The target is the ABM domain-containing protein from Acetobacter.

Target sequence: MSEEITVVAFVKAKPGAEQQVADAMKGCVAPTRQEAGNLSYVPQKDQDDPQTFVFVERWVSRQSLNEHMETPHFKAMIASVQDLLDAPVTVHVLKPLAGV

Starting binder sequence: SLSAEEVAELLEKYGKLTVVYDELSEEEVRKIAKKARKILSKKYKPLVEARIEAGGYVIYRSMFWDPETKELLELILAPRTEEERKKLQ

Predicted complex (target, then binder):
Amino acid sequence: MSEEITVVAFVKAKPGAEQQVADAMKGCVAPTRQEAGNLSYVPQKDQDDPQTFVFVERWVSRQSLNEHMETPHFKAMIASVQDLLDAPVTVHVLKPLAGV
Amino acid sequence: SLSAEEVAELLEKYGKLTVVYDELSEEEVRKIAKKARKILSKKYKPLVEARIEAGGYVIYRSMFWDPETKELLELILAPRTEEERKKLQ
Repeated sequence: MSEEITVVAFVKAKPGAEQQVADAMKGCVAPTRQEAGNLSYVPQKDQDDPQTFVFVERWVSRQSLNEHMETPHFKAMIASVQDLLDAPVTVHVLKPLAGV
Repeated sequence: SLSAEEVAELLEKYGKLTVVYDELSEEEVRKIAKKARKILSKKYKPLVEARIEAGGYVIYRSMFWDPETKELLELILAPRTEEERKKLQ
């Protein structure tokens, strides 16, 4: 049984702050990919809604995701966007449906 | 058991707070987390809301921005796991 998880995190920028949010998300990529538990970490933007961005992530375990959220680079990214978001970031921990 | 109001007061005082509830269900902890977020959002800007299961815990993580101190407030609420409850008695 795999303990690996897929994570989707939704980020909604204020109108006009989209580039600043995108830049902050991109700045977190290199240090996150250096974490031992990170398998992939890809910020993406919604092609139809310019305010919506999504991290698509894979981690070796739920514990490694929890450790990521304690890192200075994660907290620095969150702090850097503190006045740029229309909603709090939401984090969804996923696994494939059985049989697919 | 710390109420949502007590949790909010302690978080404001200390800036980072982790509470593990020995006798509450996940549903009860979820309600405390939701209410604490509502209280804290009146003064602080909510930045992260997450429900994460790690090491057998279900963790309700919340982060807020304090515009006066320019610091993050970090809250973790969790029920004690079944495995940990077995170790207690």

Nothing here is measured at the bench: all structures and all effects on binding are a model's predictions.

The first mutant puts K16→F, K45→Y and L72→Q into the starting binder, and the result is a large predicted loss. In the parent, meaning the best design so far, K16 on strand 1 forms a salt bridge with target E70, K45 on strand 2 hydrogen-bonds to the backbone of target Q82, and L72 on strand 4 rests against target K75. The mutant cannot be placed reliably on the target. Phenylalanine cannot keep the salt bridge, but any of these mutations could be responsible.

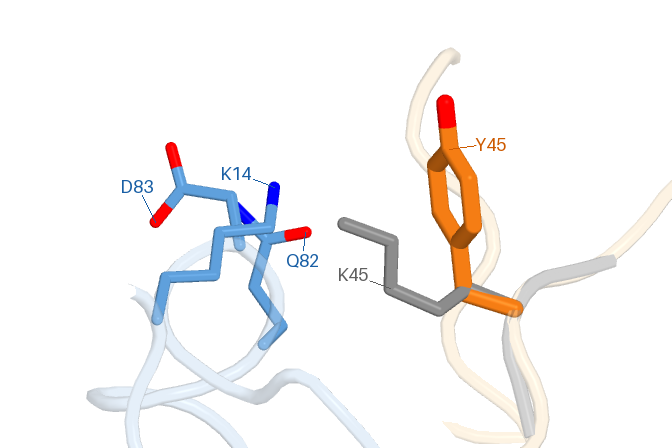
K45→Y, overlaid on the parent's pose near target K14, Q82 and D83, with the old side chain gray, the new one orange and target residues blue. Only one of the repeated predictions is pictured each time, with dashes for its possible hydrogen bonds; the text follows the consensus of the predictions, so the two can differ.

L47→M with E74→K leaves predicted binding essentially unchanged. On strand 2, M47 keeps leucine's contacts with target I78 and Q82 and its backbone hydrogen bond to V89, and also reaches V81. On strand 4, E74 pairs with target K75 but lies near the like-charged E70, whereas K74 pairs with E70 instead. One salt bridge replaces another, which may explain the even result. The parent stays.

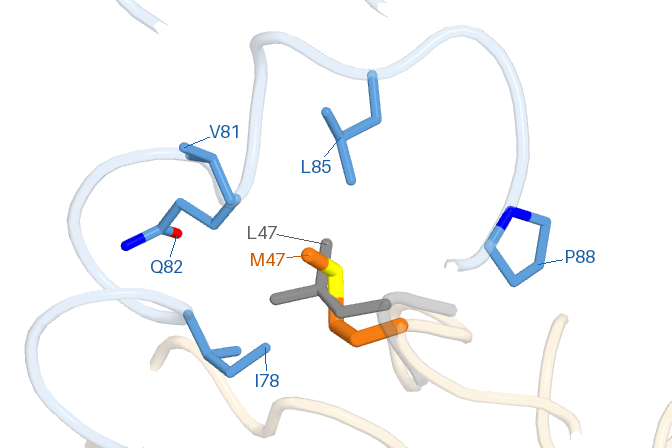
L47→M among target I78, V81, Q82, L85 and P88.

A predicted loss follows from R61→E and M63→I, both on binder strand 3. The parent's R61 hydrogen-bonds to target N66, lies against M69 and forms a salt bridge with E70, while its M63 touches target F74. The mutant's pose is uncertain. Glutamate would put a negative charge beside E70, and the shorter, branched isoleucine may fit F74 less well.

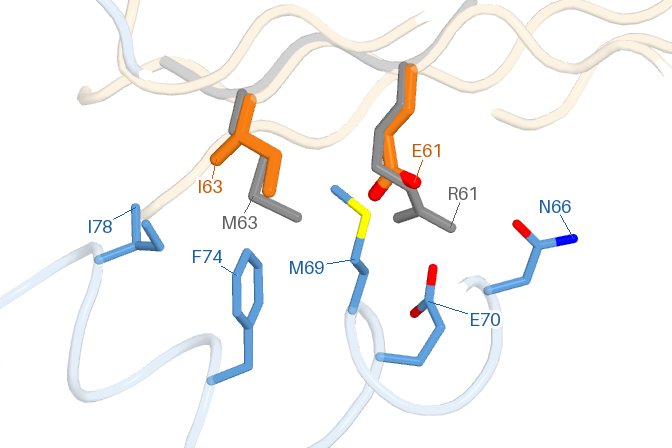
R61→E and M63→I with target N66, M69, E70, F74 and I78.

Combining E49→K, R61→N and E74→F gives a large predicted loss, with no dependable binding mode. The parent's E49, on strand 2, touches target P88 and bonds backbone to backbone with V89, a bond that lysine could in principle keep. Neutral side chains at binder positions 61 and 74, however, cannot form the salt bridges to target E70 and K75, a plausible cost.

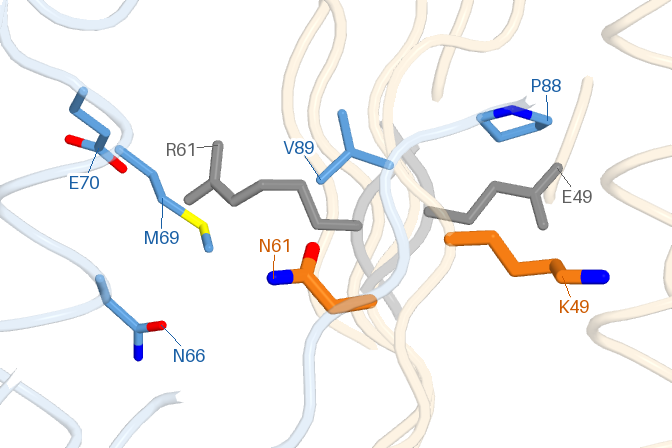
E49→K and R61→N near target N66, M69, E70, P88 and V89.

R61→Q together with W65→Y also brings a large predicted loss, and the binder's placement is unresolved. The parent's W65, on strand 3, covers target A79 and Q82 and hydrogen-bonds to Q82. Both substitutions look mild, yet glutamine lacks arginine's charge and reach, and tyrosine has a smaller ring system with its donor in a different place. Preserving a residue's general class may not be enough here.

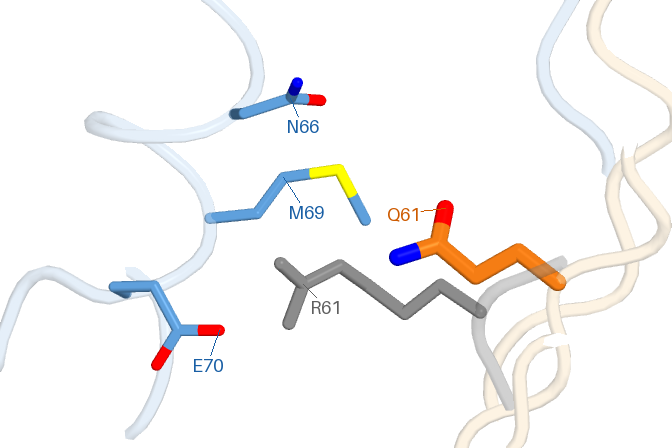
R61→Q beside target N66, M69 and E70.

For V48→E, E49→I and R61→M, the predicted loss is again large. The parent's V48, on strand 2, sits against target I78, a nonpolar neighbor likely to suit glutamate poorly. Methionine could mimic the hydrocarbon stem of binder R61, but not its bonds to target N66 and E70. These remain inferences, since the mutant has no trustworthy pose.

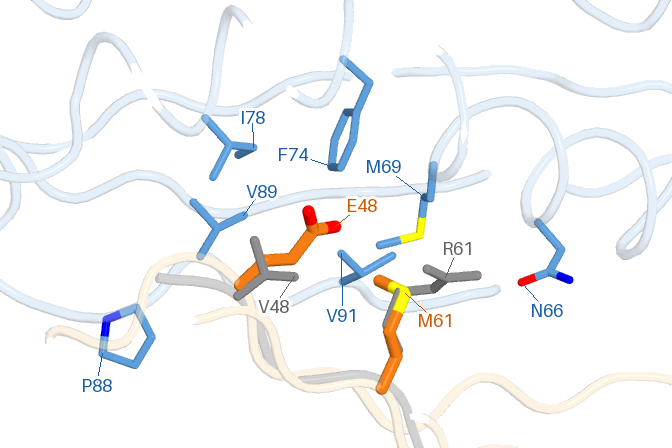
V48→E and R61→M, overlaid on the parent's pose, near target N66, M69, F74, I78 and V89.

K16→R with P67→E produces a large predicted gain. R16 stays near the like-charged target K75 and, in this structure, lacks lysine's salt bridge to E70. Binder position 67, in a loop, goes from no lasting contact to grazing target Q82. Elsewhere, the binder's L72 gains a contact with target A79, while its E53 loses a salt bridge to target R62. These shifts do not readily explain the gain, and neither mutation can be credited alone. Both carry forward in the new parent.

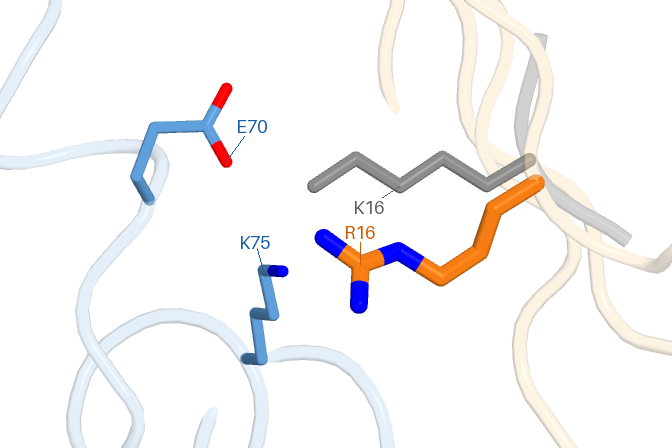
K16→R near target E70 and K75.

G55→K and W65→M lead to a large predicted loss. In a binder loop, K55 lies against target Q63, which glycine only brushed. M65 still touches target Q82 but gives up the hydrogen bond and the contact with A79, and binder L72 separates from target K75 and A79. A new salt bridge between binder K70 and target D83 does not make up the difference. Tryptophan's broad ring probably supports this patch, although losing glycine could also strain the loop.

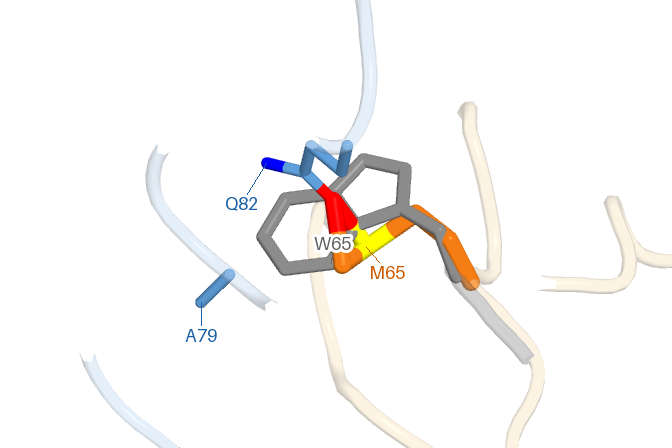
W65→M beside target A79 and Q82.

The mutant carrying R16→L, P46→E and A50→S shows a large predicted loss. L16 makes no lasting target contact, so leaving the vicinity of target K75 brings no evident reward. On strand 2, E46 and S50 still touch target P88 and V91, respectively, but offer polar groups to nonpolar partners. The strand seems to shift: binder E49 gains a backbone bond to target V91 and lets go of P88. Binder L72 also loses target A79.

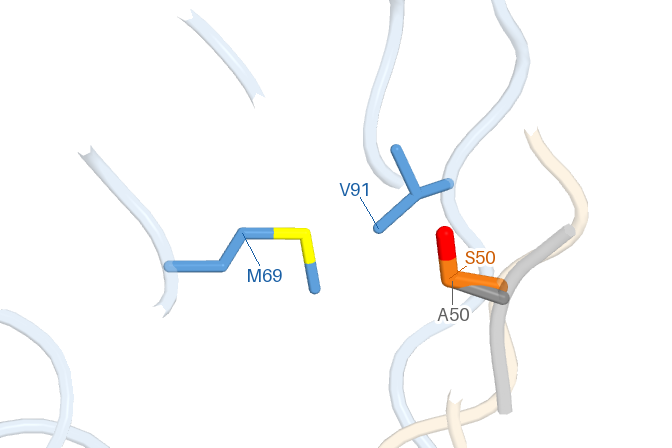
A50→S near target M69 and V91.

E71→K and R80→P, both on binder strand 4, come with a large predicted loss. Neither position touches the target steadily before or after, yet binder E53 no longer rests on target R62, and binder L72 leaves target A79. Proline has no backbone NH and often disrupts strands, so an indirect effect through the binder's fold is plausible.

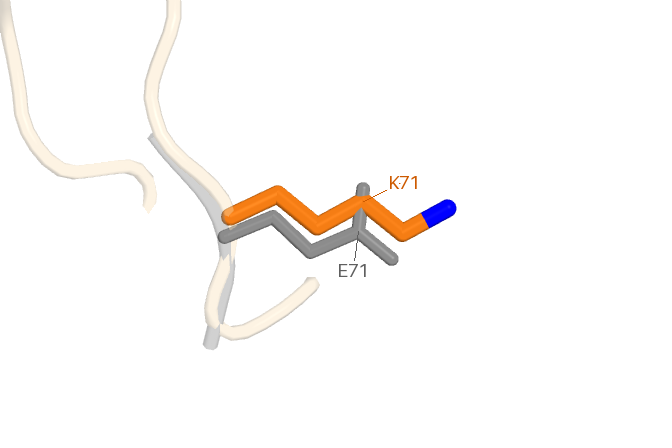
E71→K, with no target residue close enough to be drawn.

With R16→Y and V48→R, there is a large predicted loss and no convincing pose. Tyrosine removes the positive charge from binder position 16, which lies near both K75 and E70 of the target. Arginine at position 48 would bring a long, charged side chain to where valine meets target I78, and that seems a poor match in both size and chemistry.

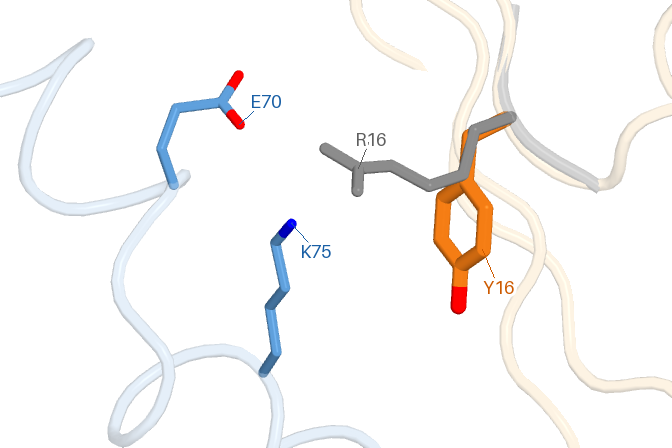
R16→Y, overlaid on the parent's pose, near target E70 and K75.

Pairing P46→E with R61→Y yields a large predicted loss. E46 still touches target P88. Y61 keeps the contact with target M69 but loses the hydrogen bond to N66 and the salt bridge to E70, and binder I52 moves from target L65 to R62 and V93. Every replacement of R61 so far removes its positive charge and accompanies a predicted loss. This suggests that the charge matters, although the position never changes alone.

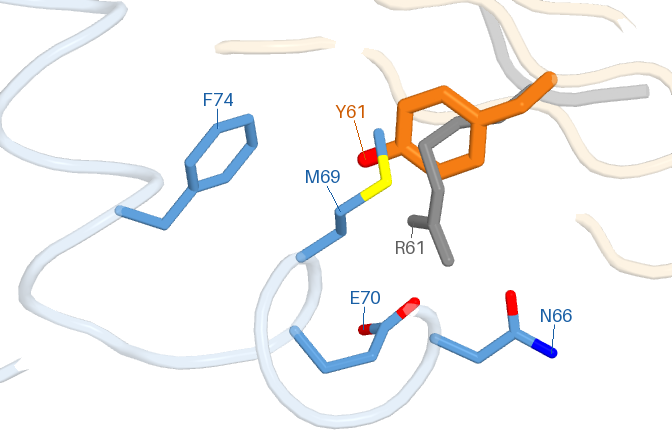
R61→Y among target N66, M69, E70 and F74.

R16→K and W65→Y register a large predicted loss. The restored K16 regains its salt bridge to target E70, while Y65 touches target Q82 without tryptophan's hydrogen bond or its contact with A79. Methionine at this position loses the same interactions, which strengthens the case for tryptophan. Still, reverting position 16 may also undo part of the earlier gain.

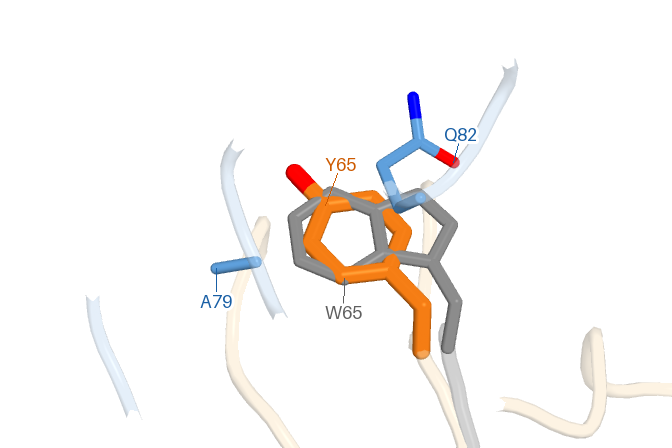
W65→Y beside target A79 and Q82.

The outcome of K45→Y, V48→I and L72→V is a large predicted loss, with the binding geometry left in doubt. Tyrosine would relieve the like-charge pairing of binder K45 with target K14 but could forfeit the hydrogen bond to the Q82 backbone. Isoleucine adds bulk against target I78, and valine shortens the reach toward target K75 and A79. Even swaps among nonpolar residues may upset a close fit.

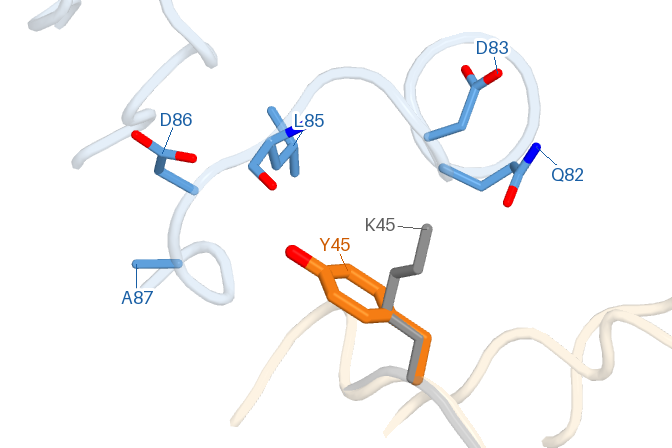
K45→Y, overlaid on the parent's pose, near target Q82, D83, L85, D86 and A87.

Shrinking binder side chains with V48→A and E74→S gives a large predicted loss. A48 only skims target I78, P88 and V89, where valine sits firmly against I78. S74 has no lasting contact, so the salt bridge to target K75 is gone, and binder L72 loses target A79. Lysine at position 74, seen earlier, finds another charged partner, whereas serine finds none. Both mutations leave contacts unfilled, and both probably contribute.

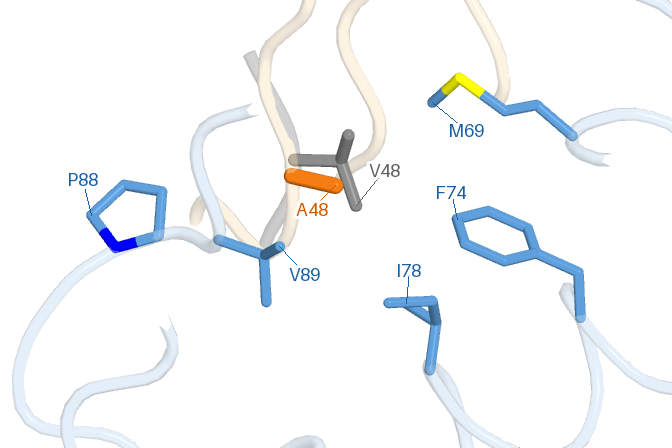
V48→A near target M69, F74, I78, P88 and V89.

T18→I on strand 1, with E71→K and P79→V on strand 4, delivers a predicted gain. None of these binder positions touches the target steadily before or after, although binder R61 now also lies against target E70. Isoleucine and valine favor strands, so a better-supported binder sheet is a possible explanation. E71→K is evidently tolerated here, which points toward R80→P in the earlier predicted loss. All three mutations pass into the new parent.

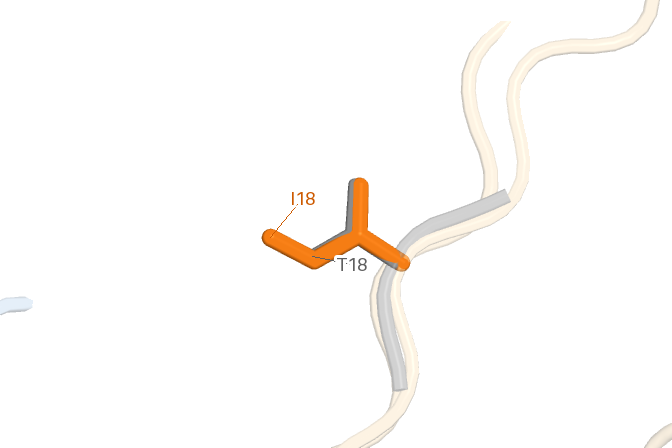
T18→I, which has no target residue near enough to show.

E6→D in helix 1, with E23→D and T69→K in loops, makes no appreciable difference to predicted binding. The old and new binder side chains all lack lasting contact with the target. The aspartates preserve charge, and the added lysine finds no steady partner across the interface. The parent is retained.

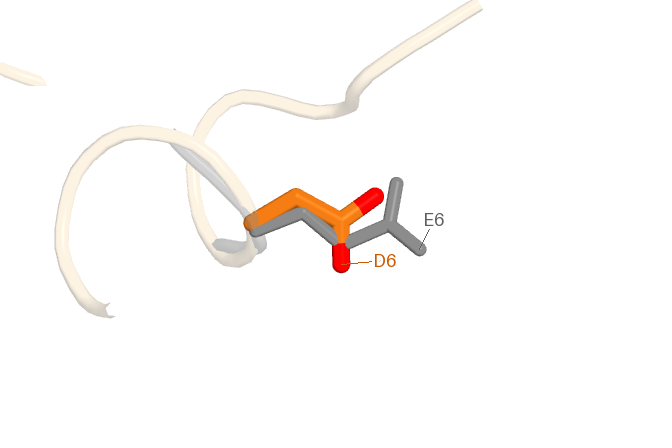
E6→D, too far from the target for any of its residues to be drawn.

Predicted binding also holds level with E23→D and K34→E. Binder position 34 lies on helix 2, and like position 23 it makes no steady target contact in either form. Even a charge reversal appears tolerable at this site, presumably because it has no target interaction to disturb. Neither mutation is kept.

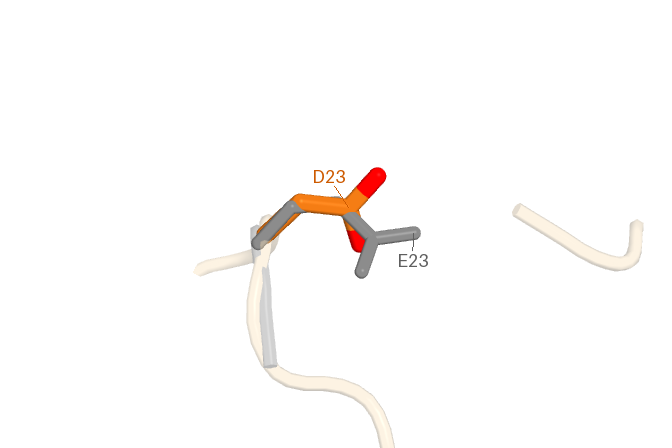
E23→D, with no target residue within drawing range.

A50→R and E53→K, both on binder strand 2, incur a large predicted loss, and the complex cannot be modelled with confidence. In the parent, the small A50 fits against target V91, and E53 lies along target R62. Arginine probably crowds the first site, while lysine would set a positive charge beside another at the second. The parent stands.

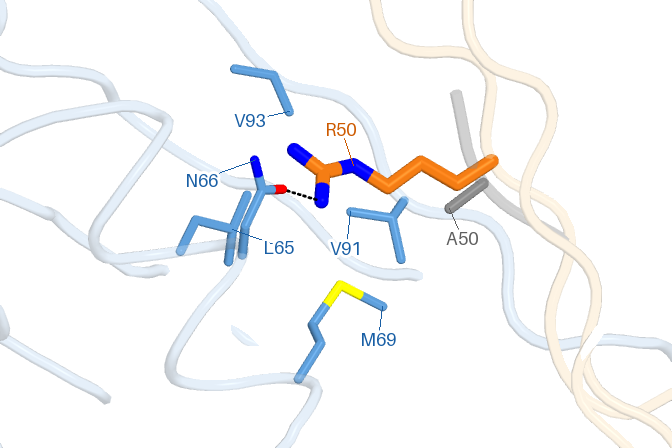
A50→R among target L65, N66, M69, V91 and V93.

The best design overall carries K16→R, T18→I, P67→E, E71→K and P79→V. It represents a large predicted gain over the start, and its interface is modelled with confidence.

Final binder sequence: SLSAEEVAELLEKYGRLIVVYDELSEEEVRKIAKKARKILSKKYKPLVEARIEAGGYVIYRSMFWDEETKKLLELILAVRTEEERKKLQ

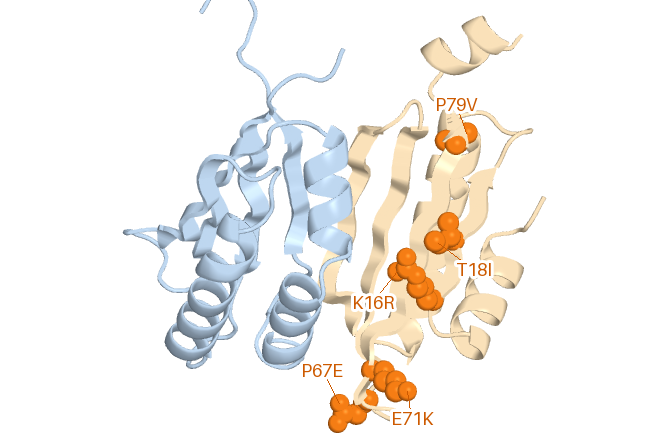
The whole final complex, with the target pale blue, the binder pale orange and the side chains that differ from the start as orange spheres.

For this target, the predictions favor a binder strand that pairs with the backbone of target V89 through positions 47 and 49. Along it they favor close-fitting nonpolar side chains: P46 at target P88, leucine or perhaps methionine at position 47 and V48 at target I78, a small A50 at V91, and I52 at L65 and M69. On the next strand, binder M63 meets target F74, and W65 provides both a broad surface for target A79 and a hydrogen bond to Q82. Binder L72 reaches target K75 and A79.

The favored polar arrangement centers on binder R61, which engages target N66, M69 and E70. Binder R16 also forms a salt bridge with E70 in the final structure. Binder K45 hydrogen-bonds to target Q82, binder E53 lies against target R62, and position 74 appears to need a charged side chain that can pair with target K75 or E70.

The predictions argue against removing the charge at binder position 61, replacing W65 with something smaller, resizing or charging V48, putting polar or bulky residues at position 50, and introducing proline at position 80. They leave room for change away from the interface, where strand-favoring residues may help. Because the mutations always come in groups, each single-position preference remains an inference.